Student: The target is chicken ciliary neurotrophic factor: MAAADTPSATLRHHDLCSRGIRLARKMRSDVTDLLDIYVERQGLDASISVAAVDGVPTAAVERWAEQTGTQRLLDNLAAYRAFRTLLAQMLEEQRELLGDTDAELGPALAAMLLQVSAFVYHLEELLELESRGAPAEEGSEPPAPPRLSLFEQKLRGLRVLRELAQWAVRSVRDLRQLSKHGPGSGAALGLPESQ

The starting nanobody, numbered sequentially along its chain, is: ELQLVESGGGLVQAGGSLTVSCAASGRISSSIPFGWSRQAPGKERELVAGILSGGFTFYADSVKGRFTISRDNAKNTLYLQMNSLKPEDTAMYYCAAYFLRRDSSGRLTASSYWGQGTQVTVSG

Predicted starting complex, target first:
């Protein structure tokens, strides 16, 4: 009998999904505003196009409706672990360039790092409840960031935040589907429920 | 202005336990995110635990299962209980609060407040 088949486990699973949706919605709102702070403080054009960057997870998924609930969780976990690393790197770059004197960007990035870190932990808890266990995070040191010019660092950071915003949208959708159809369900209707 | 003061650091044997505290000069709302970070000499600052509104907590893999973050709003105090300590846990431990607020125009503003740290040294 799978853990999600007991009444207590079903209630916990639903609670974890509901809590995860609330955090993902907050991340979506906050990262959108962080983007405004970021482009202002970095002196960037808000409409500048930034190419895909190796190591930055893309939120686009070609056949979303065909994913299982478990695959959606695993993809989320991998992405947010990457975003956690990327945000930590961005904070270190800020400290190296500006010291601890930036009154808005540093704290805003740090607040986002806390939210992303909590979401990683939450996804791990959801996977544990599914009797799968979360995959071990790669125990090796994260890849060294590329040696970039200051301008290239700013553009890479912009791409990170834009993709995080898109991932937060995807995560709400993923968790709604998981909450509605349970952990083992594959491609159900694919249609969003109410807003 | 919020002031944070860590205490409870000290020398402890490997395998031992220690609780560090972070006292705030102002009221700590459950809505304010807090984190514990640590920095060993010559190393980068590492976020080791956090607590957010809605009952969310998280821990770095290096301390998961050994450390517990908590807050006591009545005492305006944040705690980090550290068990099964290892020499690698030797560091200055800092608490920090992060304030995200919207002004009257709806614009997000952010600030952080940090304590001065408390030293934890794990021998043996």
């Amino acid at each position: 009998m799978a853990a999600a088949d007991t009444p207590s486990a079903t209630l916990r699973h639903h609670d974890l999904c509901s809590r995860g949706i609330r955090l993902a919605r907050k991340m979506r709102s906050d990262v959108t505003d962080l983007l405004d702070i970021y482009v202002e403080r970095q002196g960037l054009d808000a409409s500048i196009s930034v190419a895909a960057v190796d190591g930055v997870p893309t939120a686009a998924v070609e056949r979303w409706a065909e994913q299982t609930g478990t695959q959606r969780l695993l993809d989320n976990l991998a992405a947010y672990r990457a975003f956690r690393t990327l945000l930590a790197q961005m904070l270190e770059e800020q400290r190296e360039l500006l010291g601890d004197t930036d009154a808005e960007l540093g704290p805003a990035l740090a607040a986002m790092l806390l939210q992303v870190s909590a979401f990683v932990y939450h996804l791990e808890e959801l996977l544990e409840l599914e009797s799968r266990g979360a995959p071990a995070e790669e125990g090796s040191e994260p890849p060294a960031p590329p040696r970039l010019s200051l301008f290239e660092q700013k553009l890479r950071g912009l791409r990170v935040l834009r993709e995080l915003a898109q991932w937060a949208v995807r995560s709400v959708r993923d968790l709604r589907q998981l909450s509605k159809h349970g952990p083992g369900s594959g491609a159900a209707l694919g249609l969003p429920e109410s807003q | 202005e919020l002031q944070l003061v860590e205490s409870g650091g000290g020398l402890v044997q490997a395998g031992g336990s220690l609780t560090v505290s972070c006292a705030a000069s102002g009221r700590i709302s459950s809505s304010i995110p807090f984190g514990w970070s640590r920095q060993a000499p010559g190393k980068e600052r590492e976020l080791v635990a956090g607590i957010l509104s809605g009952g969310f907590t998280f821990y770095a893999d290096s301390v998961k299962g050994r450390f517990t973050i908590s807050r006591d709003n009545a005492k305006n105090t944040l705690y980090l209980q550290m068990n099964s300590l290892k020499p690698e846990d030797t560091a200055m431990y800092y608490c920090a609060a992060y304030f995200l607020r919207r002004d009257s125009s709806g614009r997000l503003t952010a600030s952080s407040y940090w304590g001065q740290g408390t030293q934890v040294t794990v021998s043996g």

Tutor: Every structure and binding effect here is computed, not measured.

Student: Are the binder swaps Y59→L, R102→H and S112→W likely to strengthen binding?

Tutor: No, they probably weaken it greatly. In the incumbent, our best design so far, Y59 in CDR2 rests on target Y121, while in CDR3, R102 forms a salt bridge with target D33 and S112 meets target P107. The variant cannot be placed reliably, so its contacts are unknown.

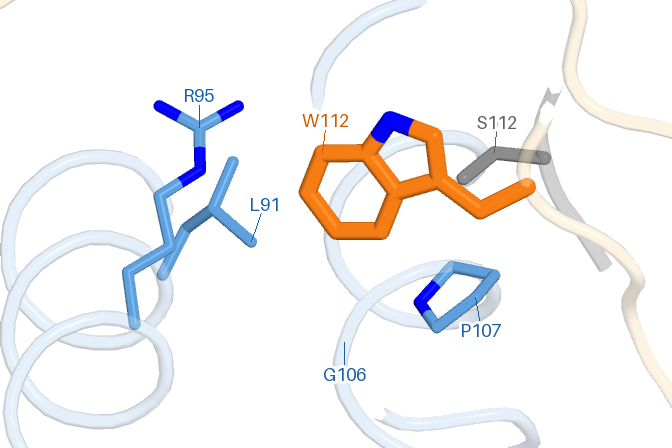
Binder S112→W is shown with target R95, G106 and P107, with the old side chain gray, the new orange and target residues blue. Each close-up shows one of several predicted models, with close polar atoms joined by dashes; the text follows the consensus of the predictions, so the two can differ.

Student: Would trading the incumbent for the G54→E, T57→Y, A110→D variant improve our hit?

Tutor: No, a large predicted setback, with no dependable pose. Originally, binder G54's backbone hydrogen-bonds to target R19, T57 grazes target Y121, and binder A110 sits against target P107 and A108. That nonpolar patch may resist a charge, though no swap is isolated.

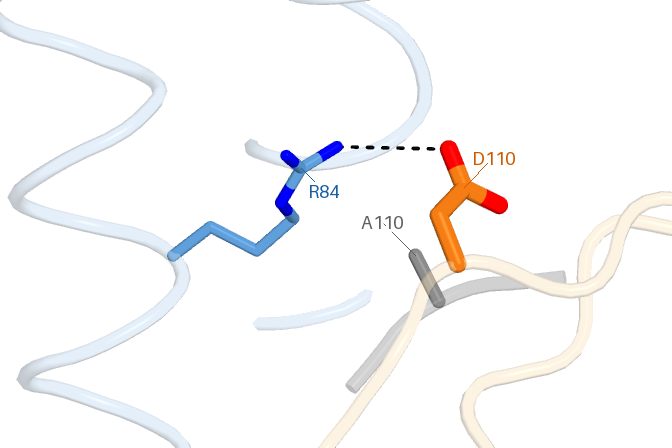
Binder A110→D is shown with target R84, the old binder overlaid on the new pose.

Student: Is F56→N, F58→N, Y98→M a gain or a loss?

Tutor: Seemingly a heavy loss. The three binder rings cover target helix residues including L23, L114, A118 and Y121. Without them the nanobody docks differently, with N56 hydrogen-bonding to the backbone of target D100 and D102. Together, the rings probably anchor the original pose.

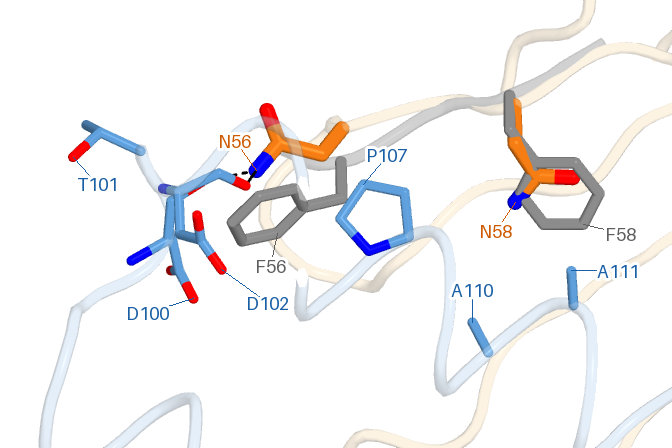
Binder F56→N and F58→N are shown with target D100, D102 and P107, the old binder overlaid on the new pose.

Student: Are P33→D, S53→D and T109→R likely to tighten binding?

Tutor: No, probably neutral. Binder D33 pairs with target K26 and R109 with target E40 and E104, while D53 finds no steady partner. However, binder R102 loses its bridge to target D33, perhaps offsetting those gains.

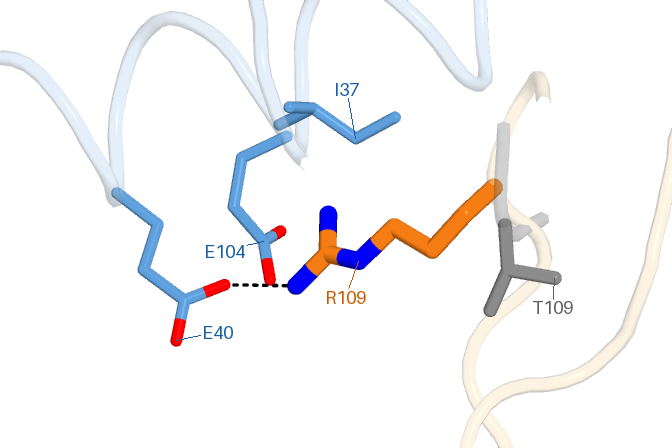
Binder T109→R is shown with target I37, E40 and E104.

Student: Would I32→Y, D103→S and T109→K improve on the incumbent?

Tutor: No, the prediction is a lateral move. Binder positions 32 and 103 make no lasting contact either way. K109 gains a salt bridge to target E104, while G54 loses its bond to target R19. Exposed charge pairs often add little, because water competes for them.

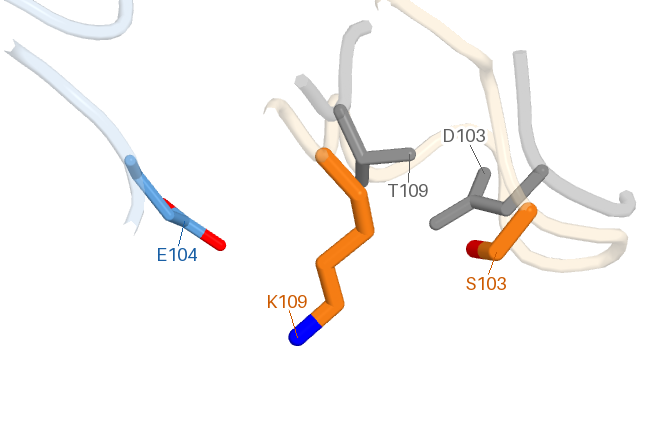
Binder T109→K and D103→S are shown with target E104.

Student: Do I32→Y, P33→N, F34→L and R101→T make a gain or a loss?

Tutor: A predicted loss. In CDR1, N33 settles against target L114 and L34 brushes it, while binder positions 32 and 101 stay unengaged. The cost may lie elsewhere: binder G54 lets go of target R19, and L108 of target I37.

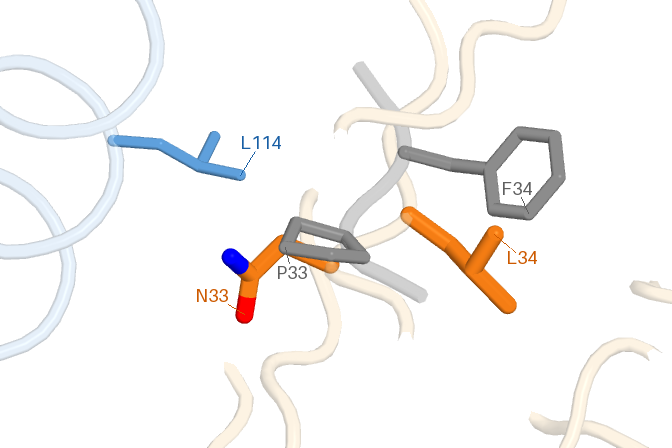
Binder P33→N and F34→L are shown with target L114.

Student: Is F58→V likely to strengthen binding?

Tutor: No, it probably weakens it. This CDR2 ring spans target L114, S117, A118 and Y121, whereas valine reaches only S117 and A118. Both side chains are hydrophobic, so the ring's breadth seems to matter.

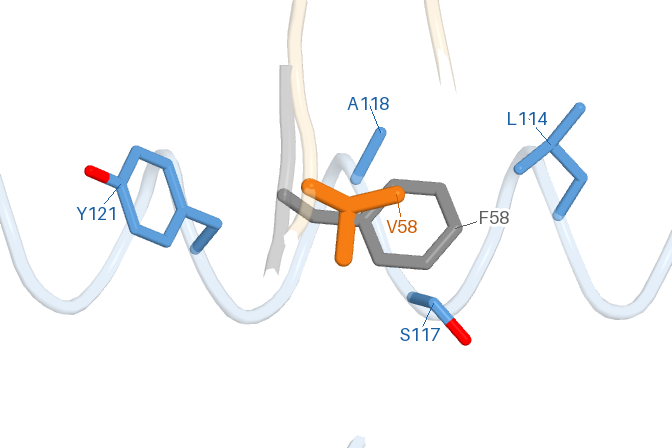
Binder F58→V is shown with target L114, S117, A118 and Y121.

Student: Would adopting P33→M improve our hit?

Tutor: No, a predicted setback. Proline only skims target L114. Methionine lies against target A110, L113 and L114, but in a different pose, so more local contact need not mean a better overall fit.

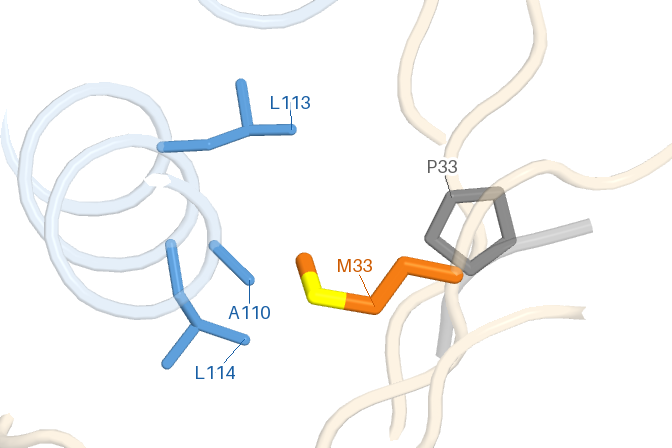
Binder P33→M is shown with target A110, L113 and L114, the old binder overlaid on the new pose.

Student: Is F56→D a gain or a loss, in your view?

Tutor: Seemingly a wash, so the starting design remains the incumbent. The ring's packing against target R19, L23 and H122 gives way to a salt bridge with R19, which plausibly compensates. Arginine offers both a surface to lean on and a charge to pair with.

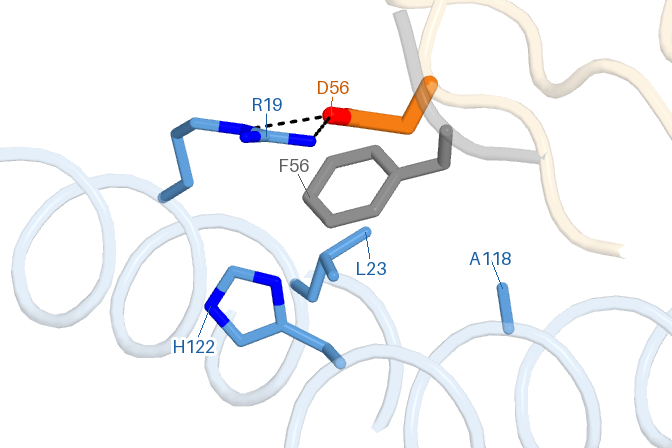
Binder F56→D is shown with target R19, L23 and H122.

Student: Are G54→D, T57→A and S112→Q likely to strengthen binding?

Tutor: Yes, likely, and this variant becomes the incumbent. Binder D54 gives up glycine's bond to target R19 and just reaches target R22. A57 still grazes target Y121, and Q112 still meets target P107. An acid near those arginines may help, but the contacts don't clearly explain the gain.

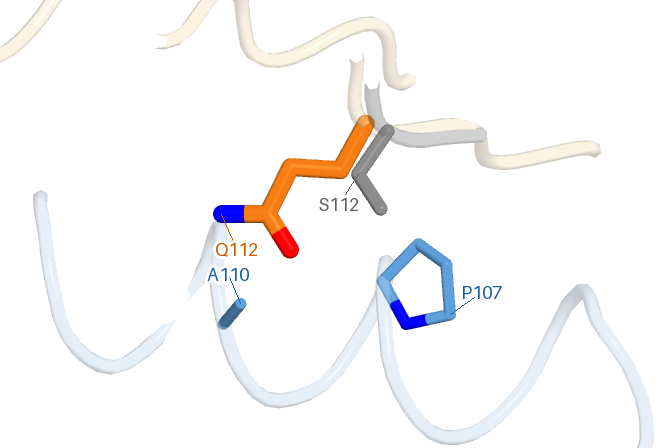
Binder S112→Q is shown with target P107 and A110.

Student: Would adding P33→M, S53→D, R101→W and D103→S improve that incumbent?

Tutor: Yes, a slight predicted improvement, and all four carry forward. Binder M33 now lies against target L114 and Q115, D53 stays at the edge of target K26, and W101 and S103 have no stable partners. Binder R102 also gains a hydrogen bond to target S29 and a bridge to target D30. Methionine alone fares worse in the starting design, so context appears to matter.

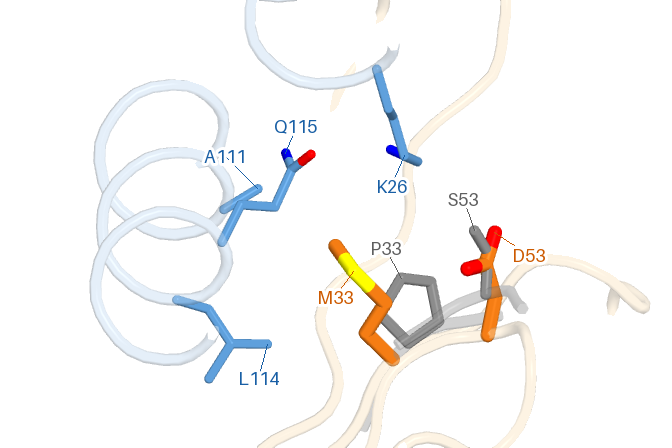
Binder P33→M and S53→D are shown with target K26, L114 and Q115.

Student: Is Q112→M a gain or a loss?

Tutor: Seemingly neither, so glutamine stays. Methionine keeps target P107 and adds target A110, while binder Y98 loses target A111 and F56 loses target R19. These shifts may cancel out.

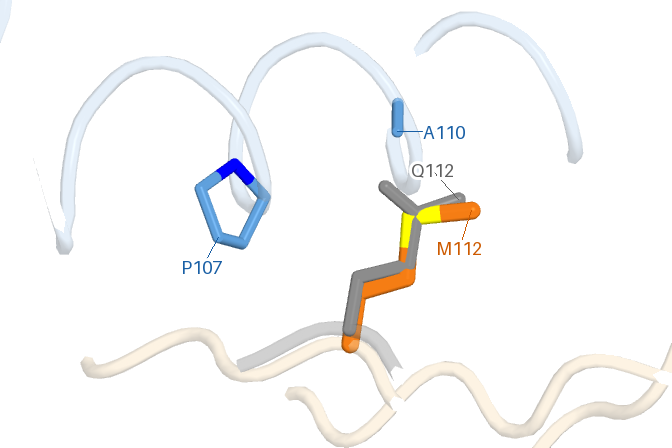
Binder Q112→M is shown with target P107 and A110.

Student: Is S111→M likely to strengthen binding?

Tutor: Yes, likely a little, and it joins the incumbent. Either side chain at this CDR3 position only brushes target P107. Binder L108 newly meets target L34, so the benefit may be indirect.

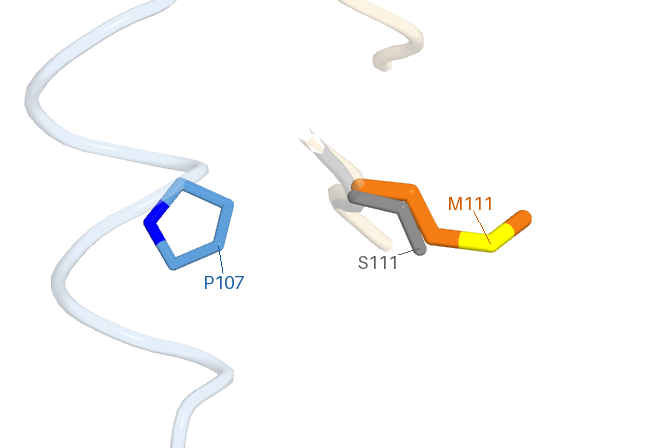
Binder S111→M is shown with target P107.

Student: Would switching to the F56→N, Y59→I, L100→I, A110→W variant improve our hit?

Tutor: No, a large setback is predicted. The pose changes: binder positions 56 and 59 leave target Y121, position 100 moves from target A111 to A88, and W110 lands on target R84, L113 and S117. Tryptophan may be too bulky for alanine's spot by target P107, but this trial cannot assign blame.

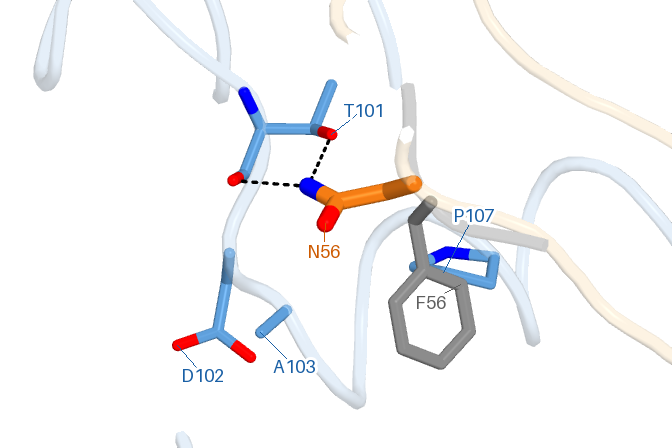
Binder F56→N is shown with target T101 and P107, the old binder overlaid on the new pose.

Student: Is M33→N, A57→T, Q112→S a gain or a loss?

Tutor: Seemingly a large loss, so the incumbent stands. Binder N33 keeps target L114 but drops Q115, while positions 57 and 112 revert with their contacts unchanged. Binder F56 also loses target Y121, and R102 loses target S29 and D30, suggesting a loosening across the loops.

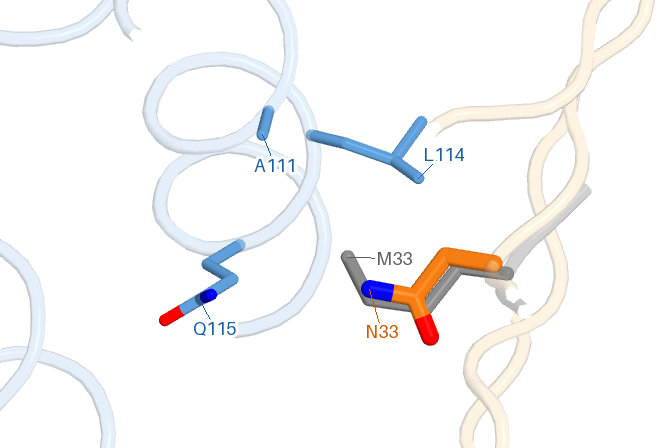
Binder M33→N is shown with target A111, L114 and Q115.

Student: Which design is best overall?

Tutor: The one carrying P33→M, S53→D, G54→D, T57→A, R101→W, D103→S, S111→M and S112→Q, predicted to be far better than the start: ELQLVESGGGLVQAGGSLTVSCAASGRISSSIMFGWSRQAPGKERELVAGILDDGFAFYADSVKGRFTISRDNAKNTLYLQMNSLKPEDTAMYYCAAYFLWRSSSGRLTAMQYWGQGTQVTVSG

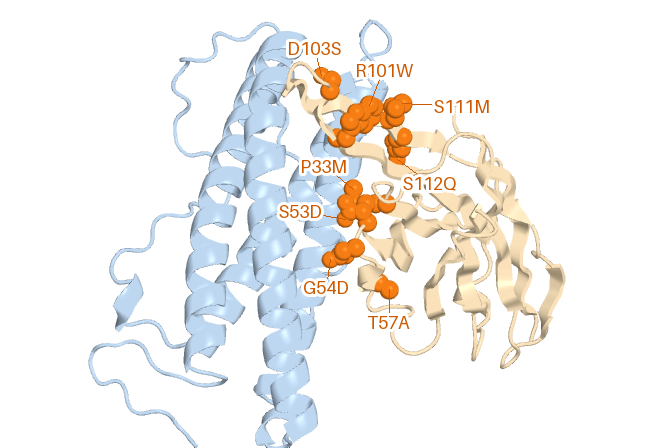
The final complex shows the target in pale blue and the binder in pale orange, with side chains that differ from the start as orange spheres.

Student: What does this target want from a binder?

Tutor: The predictions favor broad hydrophobic cover of the target helix from P107 to Y121. The clearest case is an aromatic ring at binder position 58, accompanied by Y59, Y98, L100 and a small A110. Binder position 56 accepts phenylalanine or aspartate beside target R19, and methionine at binder position 33 is favored only in company with other swaps.

Around that core, they favor complementary charges: binder R102 against target D30 and D33, R107 against target E40 and E104, and framework K64 against target E124 and E125. Extra positive charge at binder position 109 shows no net benefit. They disfavor shrinking binder F58 and, less certainly because those swaps come in groups, asparagine at 33 or 56, losing the ring at 59, and charge or bulk at 110.